The target is the conjugal transfer protein TrbI from Bifidobacterium.

Target sequence: MSWTDGRKRSVIKKVAFTPDEWDRVEAVLTEVRGYRSMTWNEFASRSVLGKRIVRVVLPFDPKRVTREINKLGVNVNQIAARVNAQDYATLAEVEETRRLLSQVQEQLHECWQLMKRDEC

Starting minibinder sequence: SLLEEAKLLLEFATILRRKALRFLEGFLNGEVTREKAIEFMEEAVEELEEVLKDKDNPELEEIIENFKEIIEENQ

Predicted structure:
Amino acid sequence: MSWTDGRKRSVIKKVAFTPDEWDRVEAVLTEVRGYRSMTWNEFASRSVLGKRIVRVVLPFDPKRVTREINKLGVNVNQIAARVNAQDYATLAEVEETRRLLSQVQEQLHECWQLMKRDEC
Amino acid sequence: SLLEEAKLLLEFATILRRKALRFLEGFLNGEVTREKAIEFMEEAVEELEEVLKDKDNPELEEIIENFKEIIEENQ
Repeated sequence: MSWTDGRKRSVIKKVAFTPDEWDRVEAVLTEVRGYRSMTWNEFASRSVLGKRIVRVVLPFDPKRVTREINKLGVNVNQIAARVNAQDYATLAEVEETRRLLSQVQEQLHECWQLMKRDEC
Repeated sequence: SLLEEAKLLLEFATILRRKALRFLEGFLNGEVTREKAIEFMEEAVEELEEVLKDKDNPELEEIIENFKEIIEENQ
């Protein structure tokens, strides 16, 4: 067994829930996962230790923006691989790269502008 | 030289995407602070300026200037 091998959480304890208790736990975890990434282990340990799970109200959806940037990055990587392998670039490849860069920049600029307004 | 421009744009996009993903990871992990956001932007500007060192590309320079304005407005 290497379940704890290389993991930061190595002390494992079992907890049992009634079906009603689990439904309530799952509802809370689902709500938290709507605004931040959190594993079951992280959620459970923070809850037991009495730590606050800060709800960050964001004016944008970071999961959606991350997906868009990853999708754009796949296209950038494909163009880079082709340009590097062929050792030339077409005008179409340059224009597509410029378009992808603009889209990445727009996503980031919007996120950073919103951070400017979110003063806590 | 289309090849030189494509390589410059691709390097710029790769750096920008990497910094963007690190920035968004902070939000998803609930570790974002104003100071950390500014630090990420400053690091991005430093890397992007190195890529443009001794190169003339007004479009890319504008992107860097936009980030610098955000940094100045948030200090």

Every structure and outcome here is a computed prediction, with no lab measurement behind it.

## Step 1: Lys7Gln

Is the binder substitution Lys7Gln a gain or a loss for binding?

Prediction: Seemingly neither. Lys7, in the binder's first helix, only grazes target Asn84 and Asp87, and glutamine keeps a faint contact with Asn84. So marginal a side chain probably has little to lose. The starting design remains the running best.

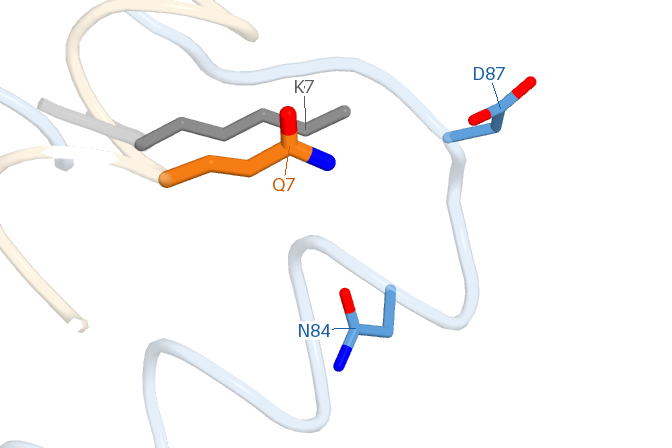
Lys7Gln, with the old side chain in gray, the new one in orange, and target Asn84 and Asp87 in blue. Each close-up shows one of several predicted models, with close polar atoms joined by dashes; the description keeps to bonds found in a majority of the models.

## Step 2: Leu3Gly

Does Leu3Gly make this a better or a worse binder?

Prediction: A far worse binder. Leu3, near the start of the first helix, rests against target loop residues Asp87 and Tyr88. The glycine variant cannot be placed reliably, so its contacts are unknown. Removing the side chain plausibly costs an anchor and loosens the helix. Leu3 stays.

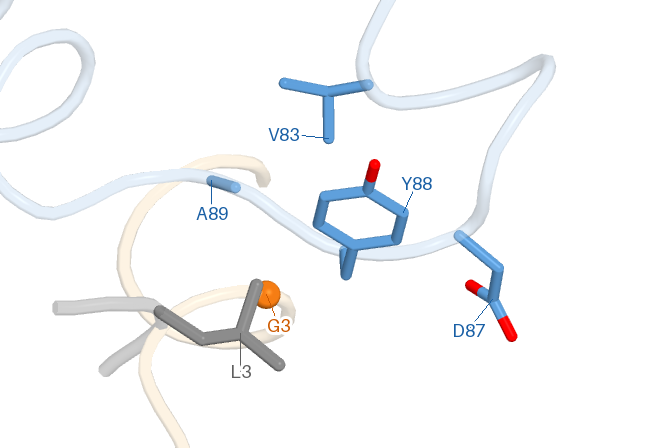
Leu3Gly, shown with target Val83, Asp87, Tyr88 and Ala89.

## Step 3: Phe12Leu

True or false: the Phe12Leu variant binds less tightly than the running best.

Prediction: True, it is expected to bind less tightly. Phe12 in the first helix lies against target Leu101, which the smaller leucine hardly reaches. The ring seems to supply the reach needed to cover this hydrophobic spot, and Phe12 is retained.

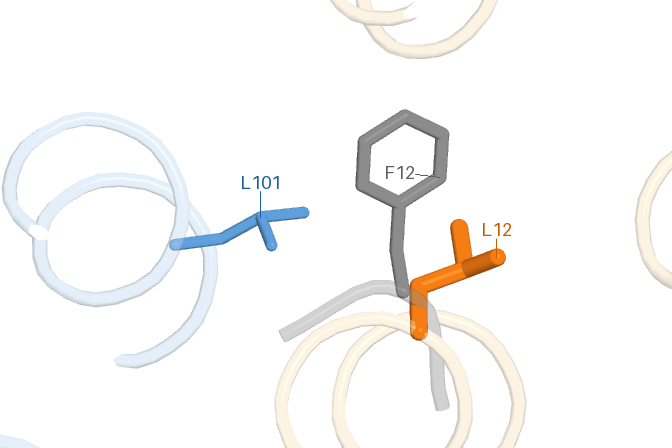
Phe12Leu, shown with target Leu101.

## Step 4: Val32Gly

If Val32Gly is the only difference from the running best, does binding remain the same?

Prediction: No, modelled binding increases. Val32 sits in the loop after the first helix and has no stable contact with the target, while glycine just brushes target Val56. That hardly explains the gain, though a more flexible loop may help the helices settle. Val32Gly enters the running best.

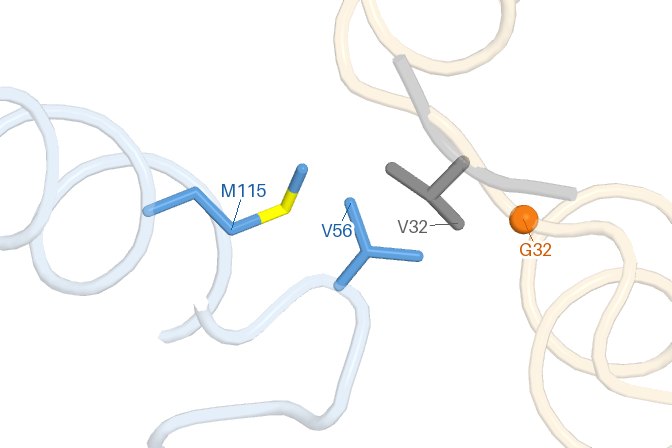
Val32Gly, shown with target Val56 and Met115.

## Step 5: Leu9Ile

Does the Leu9Ile variant retain less affinity than the running best?

Prediction: Yes, it is computed to retain less. Leu9 in the first helix nestles against target Thr97 and Arg98. Isoleucine keeps both and adds target Leu101, but binder Leu10 loses target Val83. Branching close to the backbone may fit this helical site less well than leucine's shape does. Leu9 stays.

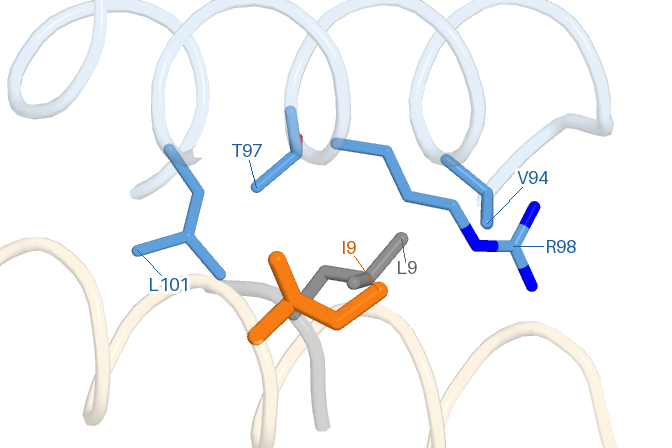
Leu9Ile, shown with target Thr97, Arg98 and Leu101.

## Step 6: Leu28Glu

What's the binding verdict on Leu28Glu?

Prediction: Indifferent, with no real change. Leu28, at the end of the first helix, leans on target Pro62 and Lys63. Glutamate preserves both contacts and adds a hydrogen bond to target Thr66, whose benefit may be offset by the cost of stripping water from a charge. The substitution is not kept.

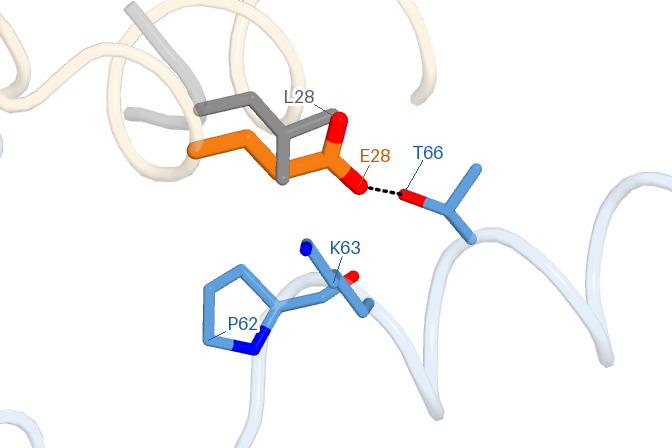
Leu28Glu, shown with target Pro62, Lys63 and Thr66.

## Step 7: Leu21Ser

Does Leu21Ser count as a gain or a loss for binding?

Prediction: Seemingly a wash. Leu21 in the first helix meets target Ile69, whereas serine only skims Ile69 and Asn70. Elsewhere, target Trp112 trades binder Phe67 for Ile38 and Asn74, which may compensate. The running best is unchanged.

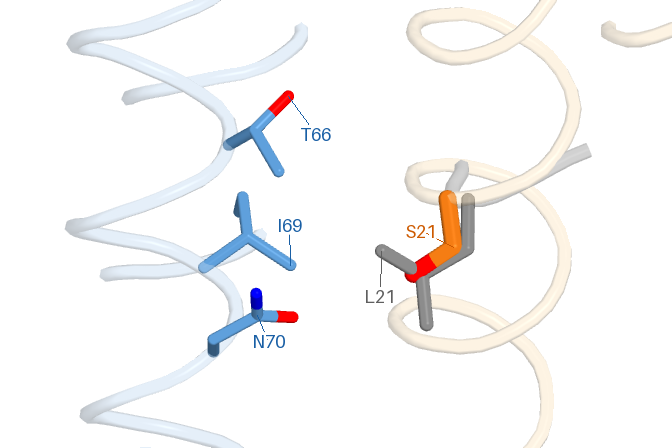
Leu21Ser, shown with target Thr66, Ile69 and Asn70.

## Step 8: Ile70Met

Is the binder better or worse with Ile70Met?

Prediction: Neither; it stays comparable. Ile70 in the third helix sits against target Trp112. Methionine does too, adding a hydrogen bond to it that involves the backbone. Binder Ala37, Ile38 and Asn74 also reach that tryptophan as Phe67 leaves it, apparently an even exchange. Ile70 stays.

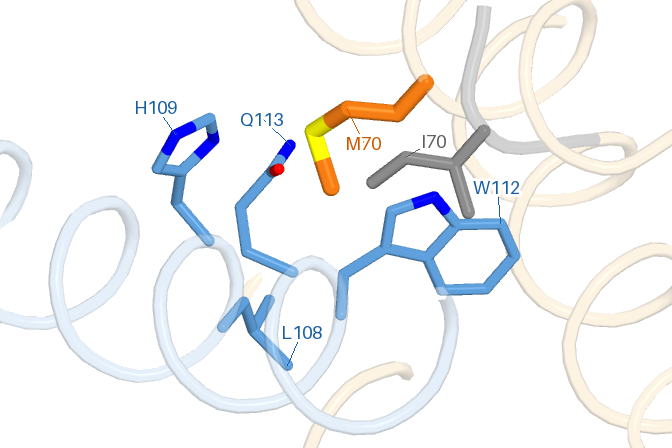
Ile70Met, shown with target Leu108, His109, Trp112 and Gln113.

## Step 9: Ile70Val

True or false: Ile70Val loosens the running best's hold on the target.

Prediction: False; computed binding is roughly equal. Valine is one carbon smaller than isoleucine yet still reaches target Trp112. Together with methionine, this suggests that the position accepts hydrophobic side chains of several sizes. Valine is not adopted.

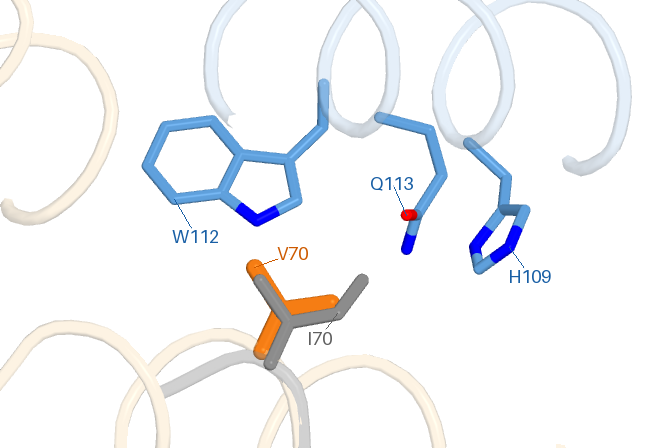
Ile70Val, shown with target His109, Trp112 and Gln113.

## Step 10: Glu73Ala

With Glu73Ala as the only change, does binding remain the same?

Prediction: Yes, it is expected to stay about the same. Glu73 in the third helix lies along target Lys116 and forms a salt bridge with it, while alanine leaves only a glancing contact. Surface salt bridges compete with water and often contribute little, as may be the case here. Glu73 remains.

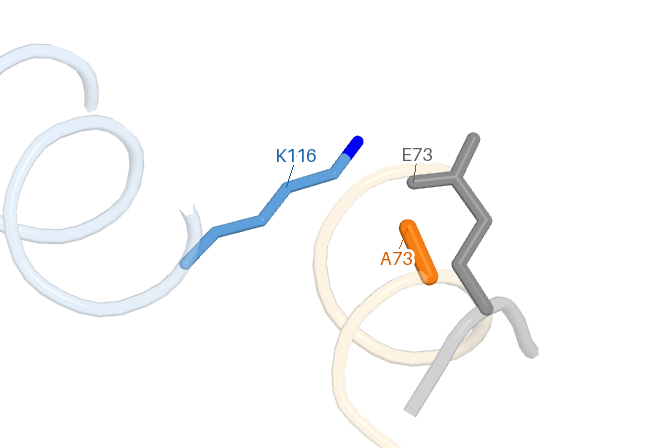
Glu73Ala, shown with target Lys116.

## Step 11: Leu9Glu

Does Leu9Glu leave the binder with less affinity than the running best?

Prediction: Yes, modelled affinity falls. Glutamate keeps leucine's contacts with target Thr97 and Arg98 and even forms a salt bridge with Arg98, so the contacts alone do not explain the loss. Since isoleucine also fares worse, the site seems to prefer leucine's combination of shape and hydrophobicity. Leu9 is retained.

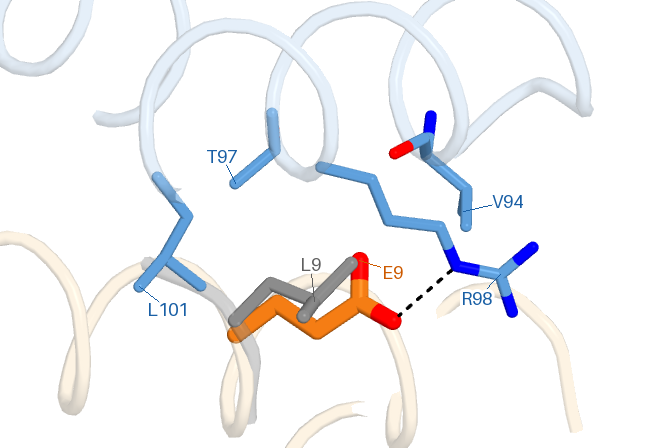
Leu9Glu, shown with target Val94, Thr97, Arg98 and Leu101.

## Step 12: Leu3Asn

What's the verdict on binding for Leu3Asn?

Prediction: Unfavorable, with weaker binding expected. Like leucine, asparagine meets target Tyr88, and it hydrogen-bonds to the backbone and side chain of target Asp87. Binder Lys7 also gains a salt bridge to that aspartate. These polar links apparently cannot replace leucine's nonpolar bulk, which glycine lacks too. Leu3 stays.

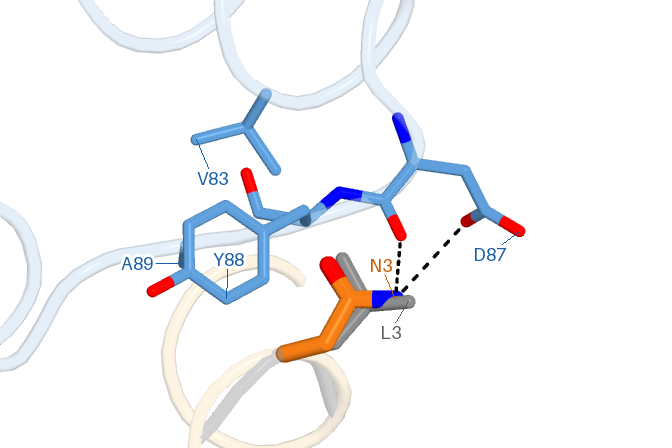
Leu3Asn, shown with target Asp87 and Tyr88.

## Step 13: Phe27Tyr

Is Phe27Tyr a gain or a loss for binding?

Prediction: Seemingly a gain. Phe27, late in the first helix, contacts target Leu58 and Met115. Tyrosine instead settles against target Pro62, Leu114 and Asp118, with a hydrogen bond to Asp118, and binder Leu24 picks up target Cys111. A ring with a polar tip may suit this border between hydrophobic and charged surface. Phe27Tyr joins Val32Gly in the running best.

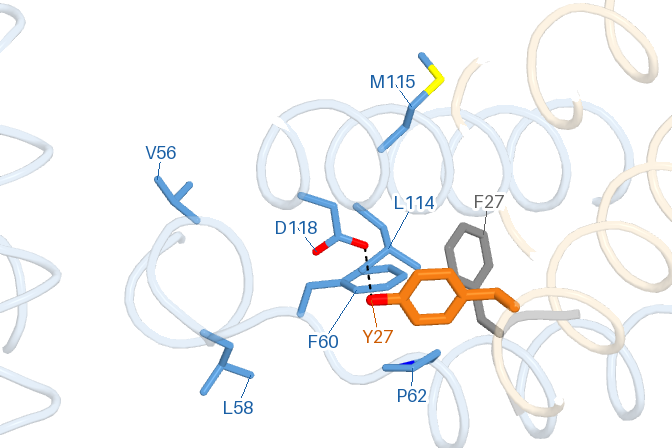
Phe27Tyr, shown with target Leu58, Pro62, Leu114, Met115 and Asp118.

## Step 14: Arg17Tyr

Does Arg17Tyr give a better or a worse binder?

Prediction: A better binder. Arg17, midway along the first helix, lies over target Ile69 and Gly73. Tyrosine keeps both, extends to target Val76 and Val104, and hydrogen-bonds to Asn77. Its ring probably fills the largely nonpolar space beside the glycine better than a charged, flexible chain can. Arg17Tyr is carried forward.

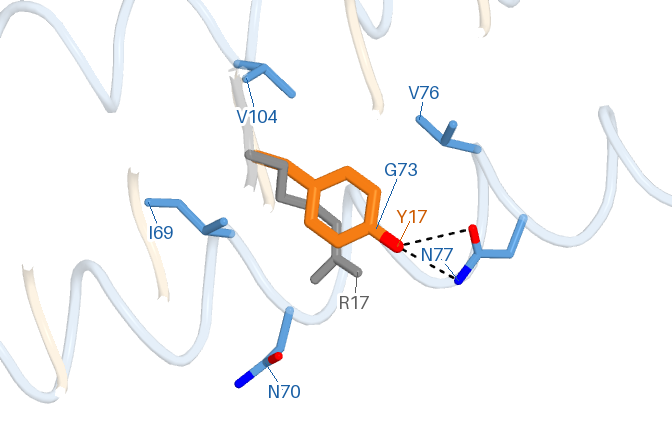
Arg17Tyr, shown with target Ile69, Gly73, Val76, Asn77 and Val104.

## Step 15: Asn74Gln

True or false: the Asn74Gln variant binds less tightly than the running best.

Prediction: False; modelled binding is roughly equal. Asn74, at the end of the third helix, hydrogen-bonds to target Lys116. Glutamine gives that up to rest on target Met115, while binder Arg34 gains a salt bridge to target Glu119. The changes seem to cancel, and Asn74 stays.

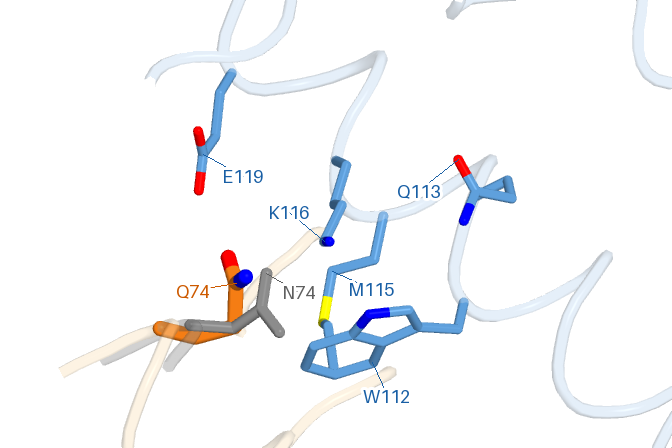
Asn74Gln, shown with target Met115, Lys116 and Glu119.

## Step 16: Asn74His

If Asn74His is the sole substitution, does binding remain the same?

Prediction: Yes, about the same. Histidine loses asparagine's hydrogen bond and makes only light contact with target Trp112 and Lys116. Binder Arg34 again pairs with target Glu119. Both substitutions at this position suggest that the hydrogen bond is replaceable. The running best stands.

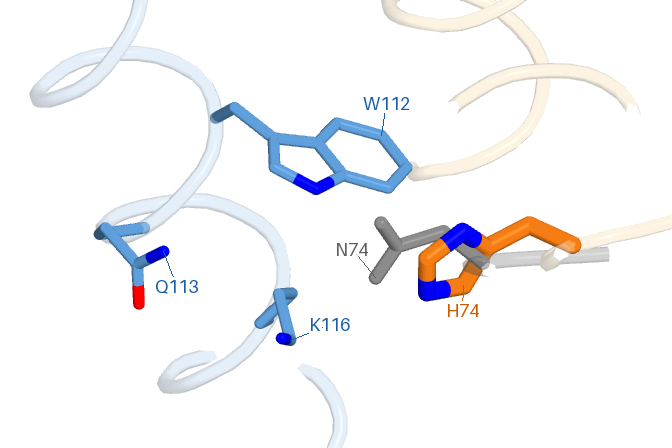
Asn74His, shown with target Trp112, Gln113 and Lys116.

## Step 17: Ala6Leu

Does the Ala6Leu variant hold less affinity than the running best?

Prediction: No, computed affinity is about the same. Ala6 in the first helix scarcely reaches target Ala89, Val94 and Thr97. Leucine presses against these as well as Ile79, Val83 and Glu93, but binder Leu10 loses target Val76. The added bulk may shift neighboring contacts enough to offset its own. Ala6 is retained.

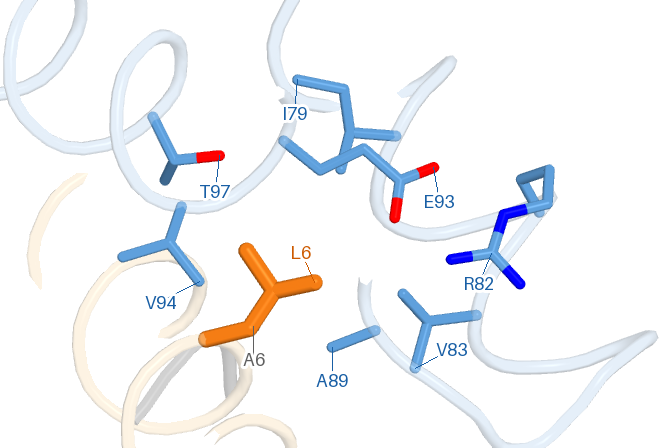
Ala6Leu, shown with target Ile79, Val83, Ala89, Glu93, Val94 and Thr97.

## Step 18: Phe23Leu

What's the binding verdict on Phe23Leu?

Prediction: Indifferent, with no real change expected. Phe23 in the first helix covers target Cys111 and Met115. Leucine keeps only Met115, while binder Ile38 gains target Trp112. A smaller hydrophobic side chain seems sufficient here, but it brings no advantage and is not kept.

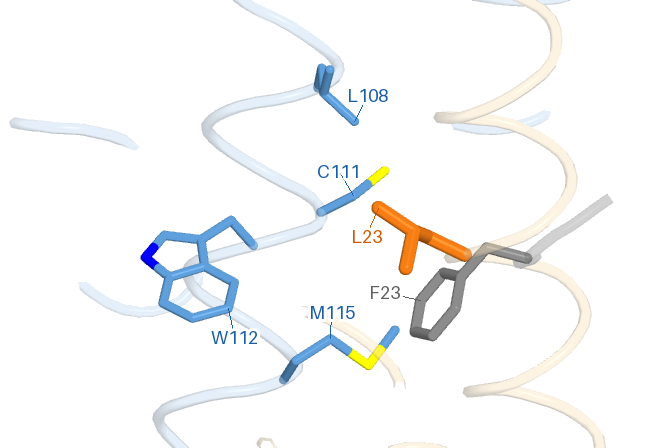
Phe23Leu, shown with target Cys111, Trp112 and Met115.

## What the target wants

The overall best design carries Arg17Tyr, Phe27Tyr and Val32Gly, and is predicted to bind far better than the starting design.

Final sequence: SLLEEAKLLLEFATILYRKALRFLEGYLNGEGTREKAIEFMEEAVEELEEVLKDKDNPELEEIIENFKEIIEENQ

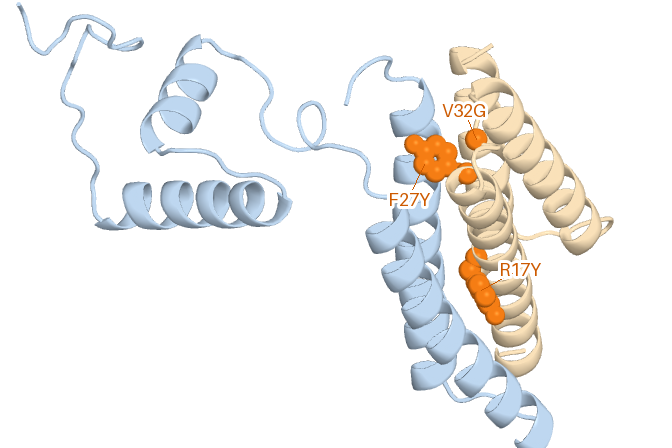
The final complex, with the target in pale blue, the binder in pale orange, and Arg17Tyr, Phe27Tyr and Val32Gly as orange spheres.

The predictions favor a largely hydrophobic first helix laid along the target's helices. On the binder, they favor leucine at position 3 against target Asp87 and Tyr88, leucine at 9 against Thr97 and Arg98, and phenylalanine at 12 over Leu101. Binder Leu10 and Leu24 also make broad contacts, though neither is varied.

Tyrosine is preferred at binder position 17, where it combines nonpolar contact with a hydrogen bond to target Asn77, and at 27. In the final model Tyr27 rests on target Phe60, Pro62 and Met115 without the bond to Asp118, so that bond may not be the source of its benefit. Glycine is favored at loop position 32, for reasons the contacts leave open.

Binder positions 6, 7, 21, 23, 28, 70, 73 and 74 tolerate the substitutions tried without improving. The predictions argue against stripping the side chain from Leu3, shrinking Phe12, changing the branching of Leu9, or trading either leucine for a polar residue, even one that adds a hydrogen bond or salt bridge.